Substitutions in a minibinder against a MarR family transcriptional regulator

The target was a MarR family transcriptional regulator from Alphaproteobacteria.

Target sequence: MSDQAEKKPETATGADPASGSDLAQDEKYVLDDQIGYLLRKAYQRNAVLFSEKVQDLTPTQFAVMARLTELSSVSQNQLGRTVGLDVATTKGVIDRLLARGLVQTAPSPSDRRRQLISLTEEGWQFFMQKAQLGLEVSEDTLAPLTQSEKRNLLRILRKLQ

Starting binder sequence: MSQLEKLKQMYRELRGAWRRYLRTISKKDYARVRRLGEELYEAAQKYLAENGPEAWDKISASQ

Modelled complex:
């Protein structure tokens, strides 16, 4: 029986004065304690700090470029997987970086039907000028934590990947 | 080694220092990250100022 949904739609007008005190007694779901909400708030902190310090790139564009420094050249689908993006978002980010001349495409040497993505020389230059700012954003995001908490948080987050 | 390849080598050193910092979370290791990052920024800016976008074309063509 799933009558729980029925109770939610009409809650605003359950105006029995005695019923008002019952609301104070039982909070069955606390959003502030949910891991998904907490992770979203931490991500928002990082995104705000990033936008304040790195004004020429979005965090997603920065992550894509950073991964390309590690992988040299890679298919669009592989690139999206390595930065945790869906296919449509990955394409949109790559298209914007292409339009700016920061990345390029070329046929794969091993399979000419495959298109590989890589940084242009201007893309490398541009990213290298921003690399330190990205690292500072990471440190700023963690600034409220003690050294031990930083190590533990990073270790724990890697387990959740 | 080309000037661009030297810049890429500096970036790889910075990444290595960053990876060490993520393991240690020490002030000394972060200071090294900051210093290497500043050195890379200055080297990249100097290269662009001396060689401009035209120099990037020449470097690419020398392949």
């Amino acid at each position: 029986m799933s009558d729980q949904a029925e109770k939610k739609p009409e809650t605003a007008t359950g105006a029995d004065p005695a019923s008002g005190s019952d609301l104070a007694q039982d909070e069955k779901y606390v959003l502030d304690d949910q891991i998904g909400y907490l992770l979203r708030k931490a991500y928002q902190r990082n995104a705000v700090l990033f936008s304040e310090k790195v004004q020429d790139l979005t965090p997603t564009q920065f992550a894509v470029m950073a991964r390309l420094t590690e992988l040299s050249s890679v298919s669009q689908n592989q690139l999206g997987r390595t930065v945790g993006l869906d296919v449509a978002t990955t394409k949109g980010v790559i298209d914007r970086l292409l339009a700016r001349g920061l990345v390029q495409t070329a046929p794969s040497p091993s399979d000419r039907r495959r298109q590989l993505i890589s940084l242009t020389e201007e893309g490398w230059q541009f990213f290298m000028q921003k690399a330190q700012l990205g690292l500072e954003v990471s440190e700023d995001t963690l600034a409220p934590l003690t050294q031990s908490e930083k190590r533990n948080l990073l270790r724990i987050l890697r387990k959740l990947q | 080694m080309s000037q661009l390849e030297k810049l890429k080598q500096m970036y790889r050193e910075l990444r290595g220092a960053w990876r060490r910092y993520l393991r240690t979370i020490s002030k000394k290791d972060y200071a090294r990250v900051r210093r290497l990052g500043e050195e890379l920024y200055e080297a990249a800016q100097k290269y662009l100022a001396e060689n401009g976008p035209e120099a990037w074309d020449k470097i690419s063509a020398s392949q």

All structures and effects on binding were computed rather than measured, with each outcome reflecting how a structure prediction model scored the interface.

1. The first variant introduced I25F into the starting design, which served as the initial baseline. Binder I25, in the loop after helix 1, lay against target Q147, K150 and R151 and made a backbone hydrogen bond with Q147. Predicted affinity increased, and the variant became the baseline. F25 kept these contacts and also reached target L154, suggesting that the larger ring covered hydrophobic surface that isoleucine had left open.

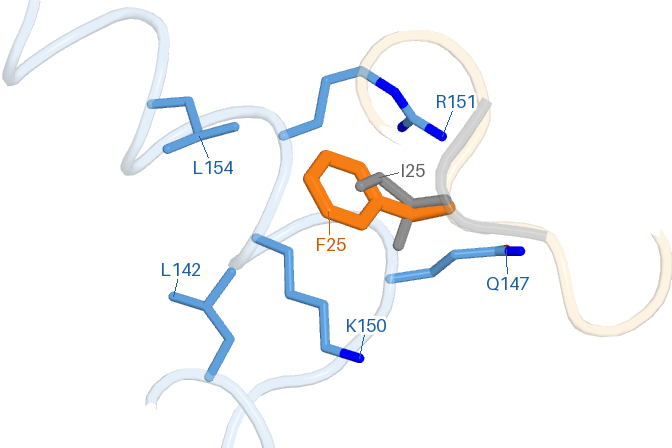
I25F beside target L142, Q147, K150, R151 and L154, with the old side chain in gray, the new one in orange and target residues in blue. Dashes in these pictures mark polar contacts in a single prediction; the text goes by what most predictions agree on, which may be fewer bonds.

2. K8H in helix 1 was paired with L40W in helix 2. Binder K8 had rested against target W124 and M128, and binder L40 also touched M128. The pair was predicted to be strongly deleterious and was discarded. The model could no longer place the binder with confidence. Tryptophan may have been too bulky for the space beside M128, although the loss of lysine could also have contributed.

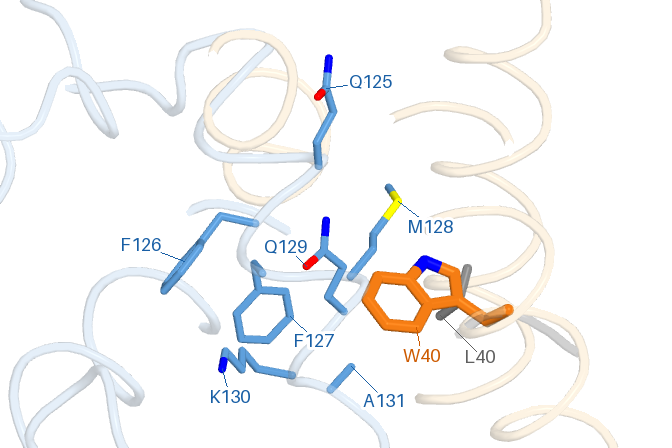
L40W, with the variant overlaid on the baseline pose, near target residues Q125 to A131.

3. W18Y and Y21E changed two aromatic residues of helix 1. Binder W18 had contacted target L135 and S138, while Y21 lay against target E139 and hydrogen-bonded to it and to K150. The variant was inferior by the score and was not kept. Y18 retained only L135, and E21 had no stable partner. New contacts from binder Y11, R15 and Y30 to target W124, T69 and E139, respectively, did not compensate. Both the smaller ring and a negative charge near E139 were plausible causes.

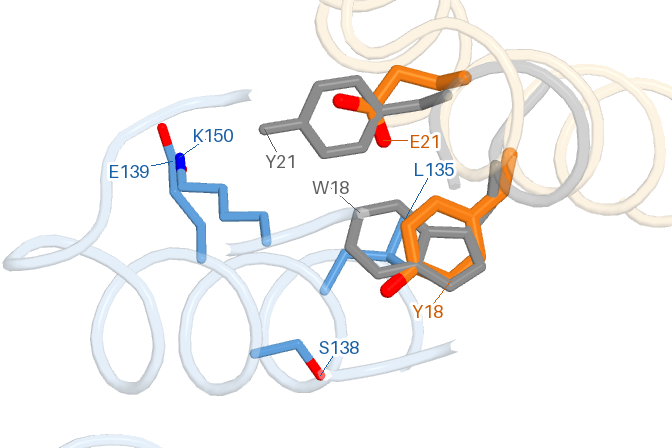
W18Y and Y21E with target L135, S138, E139 and K150.

4. L7V shortened a helix 1 side chain that touched target M128, and Y21F removed the hydroxyl from the tyrosine that bonded to target E139 and K150. Predicted affinity decreased sharply, so the baseline stood. No reliable binding arrangement emerged. Although both substitutions were chemically conservative, the interface may have depended on the reach of leucine, the hydrogen bonds of tyrosine, or both.

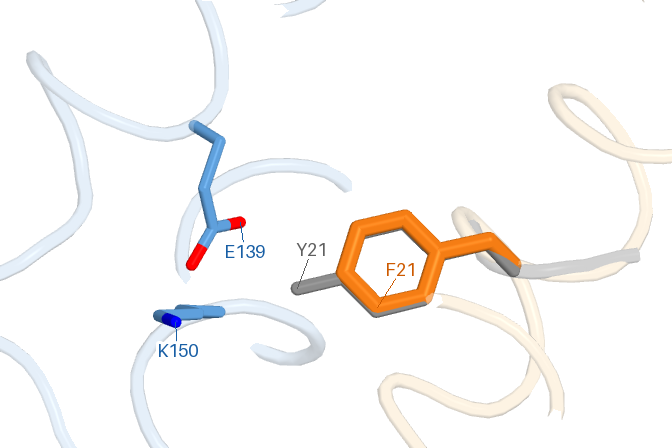
Y21F next to target E139 and K150.

5. F25G in the loop came with W56E in helix 3. Binder F25 had covered target Q147, K150, R151 and L154, and W56 had contacted target F126. The combination was predicted to be deleterious and was dropped. G25 only grazed Q147, and E56 made no lasting contact. Binder Y21 and L22 gained backbone hydrogen bonds with Q147 and W18 reached target E139, but Y11 lost its hydrogen bond to target T69. These adjustments probably could not replace the packing of two aromatic side chains.

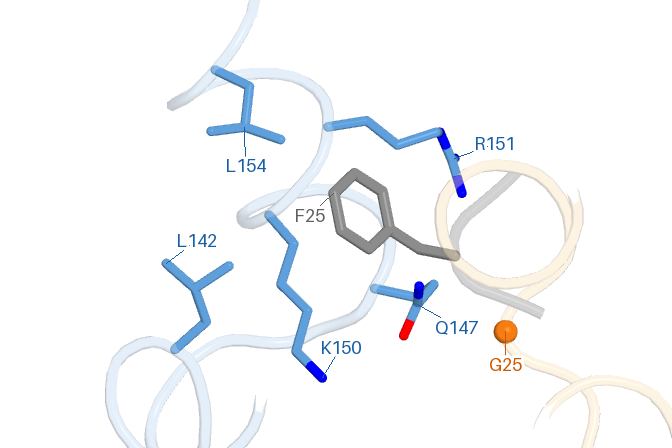
F25G with target L142, Q147, K150, R151 and L154.

6. L4Y and K8A altered the beginning of helix 1, where L4 had touched target E121 and K8 had lain along target W124 and M128. This variant was far inferior by the score and was set aside. Its placement was too uncertain for contacts to be assigned. Lysine can pack against an aromatic ring through its long hydrocarbon stem, so alanine may have left a gap, while tyrosine may have fitted poorly at position 4.

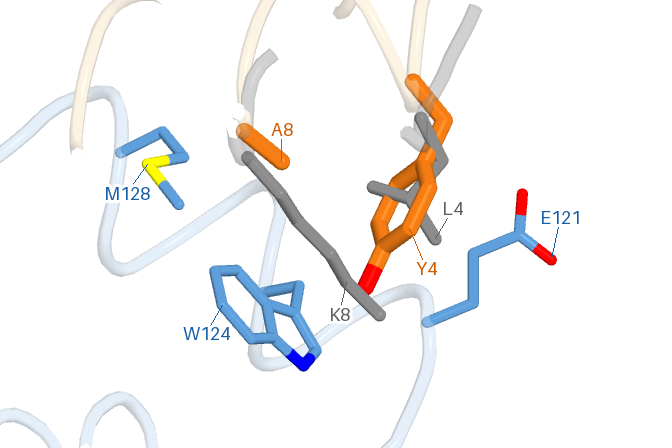
L4Y and K8A near target E121, W124 and M128.

7. Y41V and L48K were made together in helix 2. Binder Y41 had rested on target Q129, whereas L48 only brushed target Q125 and Q129. The pair was predicted to be beneficial, and both substitutions joined I25F in the baseline. V41 preserved the Q129 contact with a smaller side chain, and K48 settled against Q125. A flexible residue with a polar tip may have suited these glutamines better than leucine did, but neither substitution was tested alone.

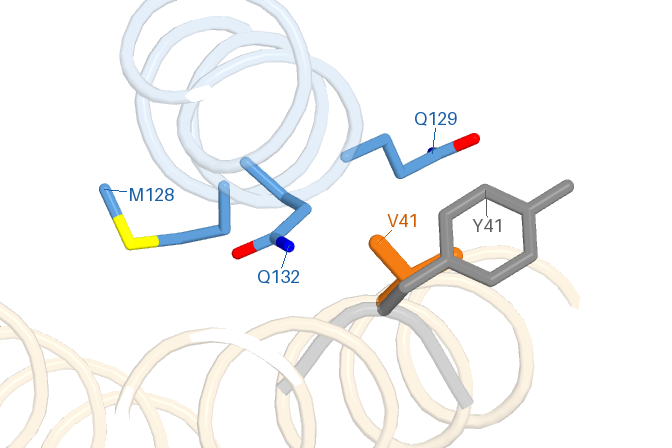
Y41V beside target M128, Q129 and Q132.

8. L40K replaced the helix 2 leucine that sat against target M128. Predicted affinity decreased greatly, and leucine was retained. The model found no dependable pose for the complex. Binder L7, Y11 and L40 had gathered around this methionine in the starting design, and lysine probably brought a charge into a nonpolar cluster where it was costly to bury.

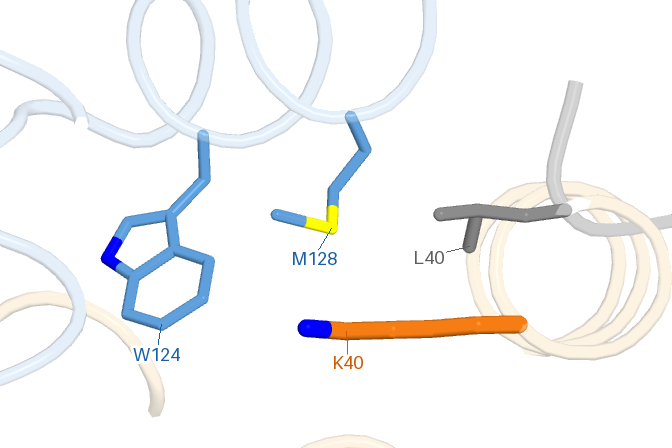
L40K with target W124 and M128.

9. R34H changed the helix 2 arginine that formed a salt bridge with target E136. The variant was inferior by the score, leaving the baseline unchanged. H34 made only glancing contact with target Q132 and E136. Histidine is shorter than arginine and mostly uncharged at neutral pH, so the loss of the charge pair was the likely explanation.

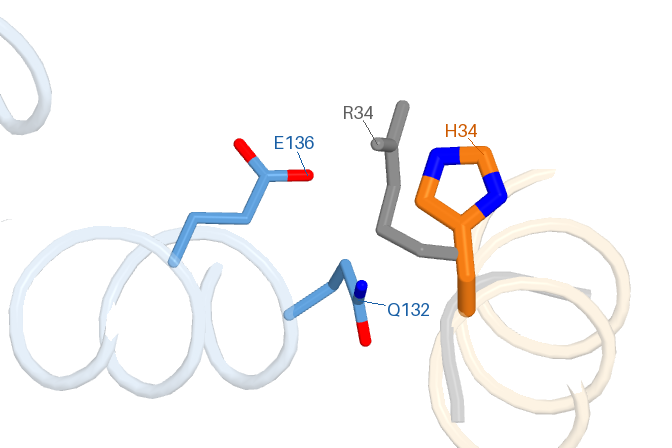
R34H near target Q132 and E136.

10. F25W enlarged the loop residue that covered target Q147, K150, R151 and L154, while V33N replaced a helix 2 valine in faint contact with target Q132 and L135. Together they were predicted to be highly deleterious, and neither was kept. W25 held on to Q147, including the backbone bond, and to K150, but exchanged R151 and L154 for target L142. N33 merely skimmed Q132. Binder R34 gained packing against target E136, and W18 lost target S138. The larger ring may have fitted the patch less well, or asparagine, a poor helix former, may have unsettled helix 2.

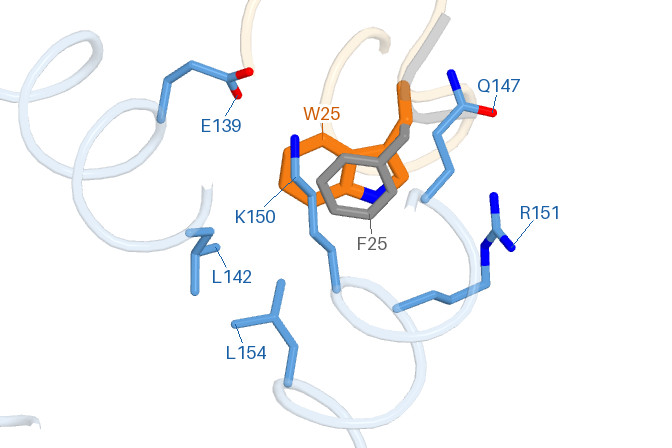
F25W among target E139, L142, Q147, K150, R151 and L154.

11. Y11M and R23M placed two methionines in helix 1. Binder Y11 had nestled among target T69, F127, M128 and A131, with a hydrogen bond to T69, while R23 scarcely reached target R151. Predicted affinity decreased, and the baseline was retained. M11 kept the nonpolar partners but lost T69, which bonded to binder R15 instead. M23 remained marginal. The contacts pointed to the loss of tyrosine's combined ring and hydroxyl, although an effect of R23M could not be excluded.

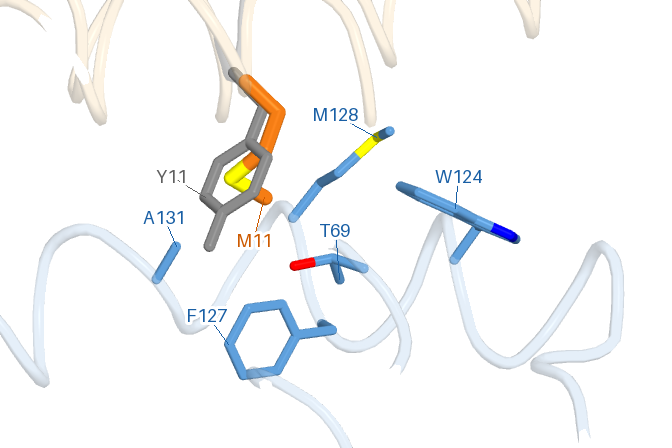
Y11M with target T69, W124, F127, M128 and A131.

12. V41I and K48N changed the helix 2 residues that contacted target Q129 and Q125, respectively. The variant was inferior to the baseline by the score and went no further. I41 touched target Q132 in place of Q129, and N48 was left at the edge of contact with Q125 and Q129. Asparagine may have been too short to stand in for lysine, and the shifted packing at position 41 may have added to the cost.

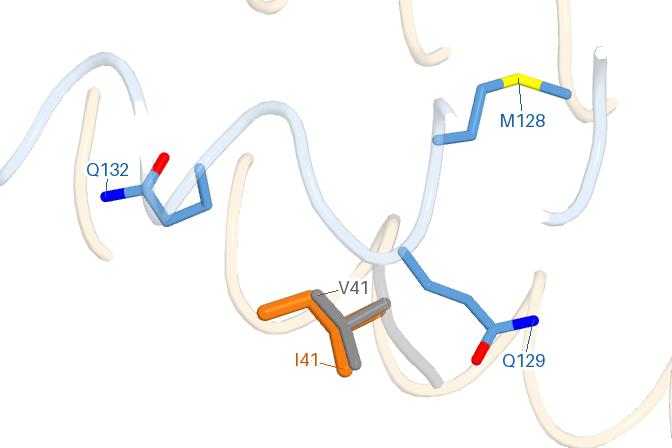
V41I beside target M128, Q129 and Q132.

13. L40Y put an aromatic ring where the binder's leucine met target M128. The substitution was predicted to be severely deleterious and was rejected. No trustworthy placement of the binder remained. Taken with the tryptophan and lysine variants, this suggested that position 40 needed a nonpolar side chain of moderate size, with little tolerance for either bulk or charge.

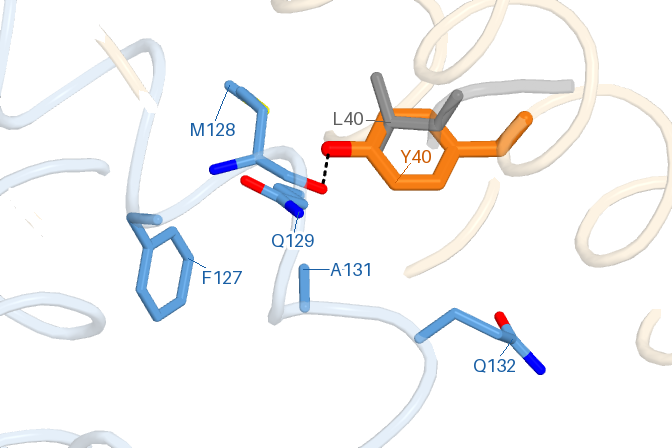
L40Y near target F127, M128, Q129, A131 and Q132.

14. K8E reversed the charge of the binder residue lying on target W124, and A44M lengthened a helix 2 residue that touched target M128. A large decrease in predicted affinity followed, so neither was carried forward. The modelled complex was too uncertain to interpret. Glutamate might have been repelled by target E121, a helical turn from W124, or methionine might have crowded M128.

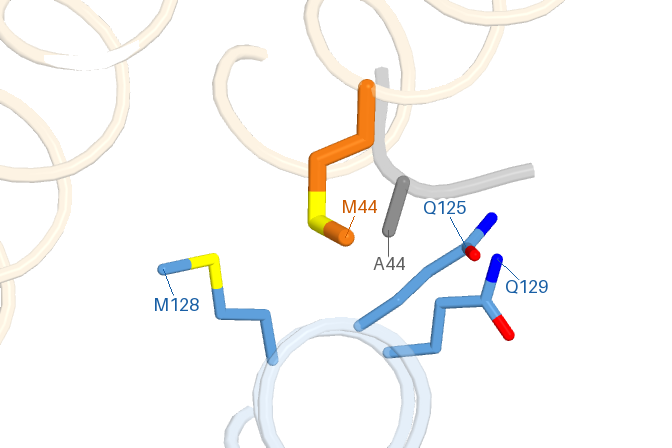
A44M with target Q125, M128 and Q129.

15. F25G was combined this time with V41H. Binder F25 had spanned target Q147, K150, R151 and L154, and V41 had touched target Q129. By the score, the variant was far inferior, and the baseline stayed in place. The model did not settle on a convincing pose. Glycine presumably gave up the loop's packing again, but both the partner substitution and the baseline differed from variant 5, so the larger loss could not be assigned to histidine alone.

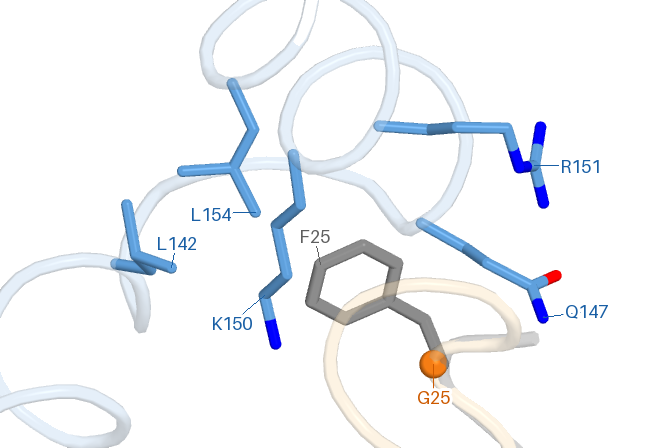
F25G, with the variant superimposed on the baseline pose, beside target Q147, K150, R151 and L154.

16. F25R and Y30F changed the loop phenylalanine on the patch around target L154 and the helix 2 tyrosine against target E139. Predicted affinity decreased steeply, and both were discarded. The binder's position could not be established with confidence. Arginine would have brought positive charge close to target K150 and R151, a plausible source of repulsion, while the cost of removing the Y30 hydroxyl remained unresolved.

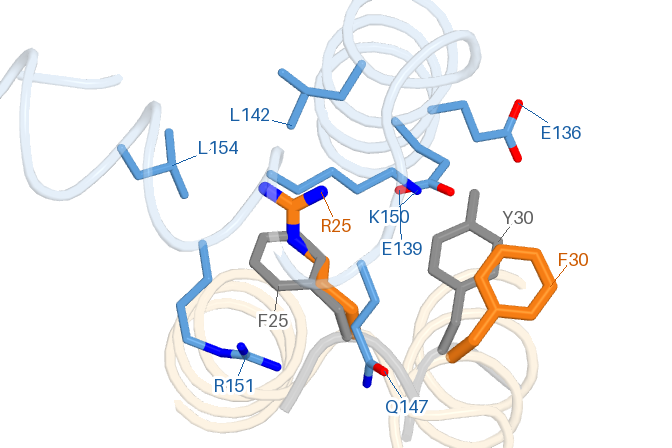
F25R and Y30F, overlaid on the baseline pose, with target E136, E139, Q147, K150, R151 and L154.

17. A44K alone replaced the small helix 2 side chain next to target M128. It was predicted to be strongly deleterious, and the baseline did not change. There was no reliable pose from which to read new contacts. As at position 40, one helical turn away, a long charged side chain probably could not be accommodated against the methionine.

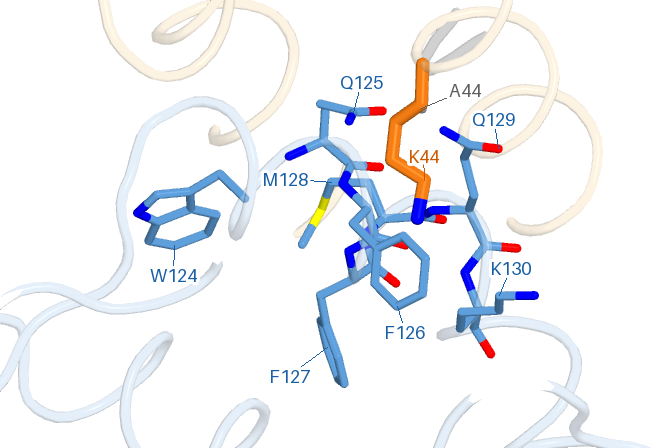
A44K, with the variant placed on the baseline pose, near target residues W124 to K130.

18. L14N and L22A removed two leucines from helix 1, which had contacted target L135 and L154, respectively. The variant was much inferior by the score and was not retained. N14 only brushed target Q132, and A22 made slight contact with target L154 and R158. Binder Y11 also lost target A131, and binder Q45 lost target Q129. Giving up leucine-to-leucine packing likely reduced hydrophobic burial and loosened the surrounding interface, although the share of each substitution was unknown.

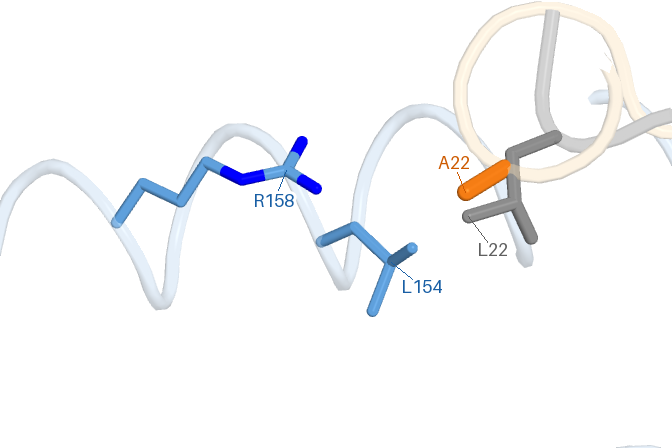
L22A beside target L154 and R158.

19. T24S at the end of helix 1 accompanied A44V in helix 2. Binder T24 had made a backbone hydrogen bond with target Q147, and A44 had touched target M128. Predicted affinity increased, and this variant became the baseline. S24 made backbone hydrogen bonds with both target Q147 and R151, and V44 contacted target Q125 and Q129 as well as M128, although binder Y47 lost a hydrogen bond to target E121. Compact valine may have filled space unsuited to the longer methionine and lysine, and serine may have let the helix end sit more favorably. Either or both could have produced the gain.

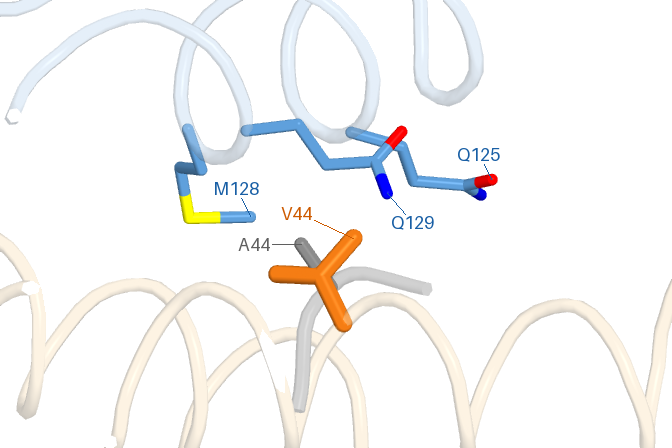
A44V with target Q125, M128 and Q129.

The best design overall was variant 19, which carried T24S, I25F, Y41V, A44V and L48K. It was far superior to the starting design by the score, and its interface was predicted with confidence.

Final binder sequence: MSQLEKLKQMYRELRGAWRRYLRSFSKKDYARVRRLGEELVEAVQKYKAENGPEAWDKISASQ

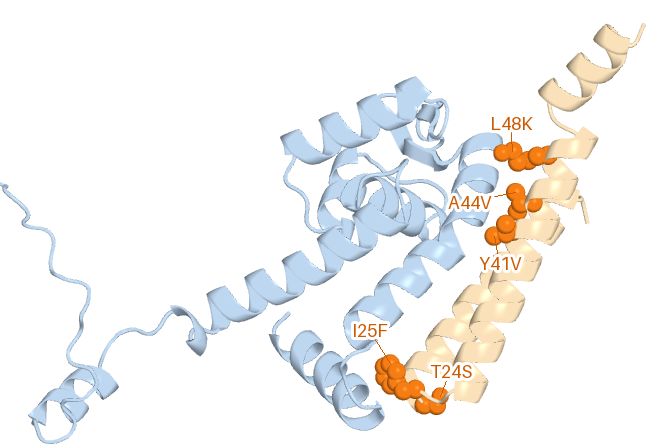
The whole final complex, with the target in pale blue, the binder in pale orange and the side chains that differ from the start as orange spheres.

For this target, the predictions favored closely fitted nonpolar packing around target M128, supplied by binder L7, Y11, L40 and V44. Position 40 did best as leucine and position 44 as a compact nonpolar residue, while tyrosine at position 11 also offered a hydrogen bond to target T69. Further along, binder L14 and W18 covered target L135, and binder L22 and F25 covered target L154. Phenylalanine at position 25 was the only predicted gain isolated by a single substitution.

Around these patches, the predictions favored polar side chains long enough to reach their partners. Binder R34 paired with target E136, Y21 hydrogen-bonded to target E139, and K8 lay along target W124. In the final design, binder K48 hydrogen-bonded to target Q129, which V41 also touched, and S24 made backbone bonds with target Q147 and R151.

The clearest things to avoid, by the predictions, were lysine at binder position 40 or 44, a large ring at position 40, and loss of the R34 salt bridge. Paired substitutions gave less direct warnings against glycine, tryptophan or arginine at position 25, replacement of K8, Y11 or Y21, and shrinking the hydrophobic side chains of helix 1 that faced the target.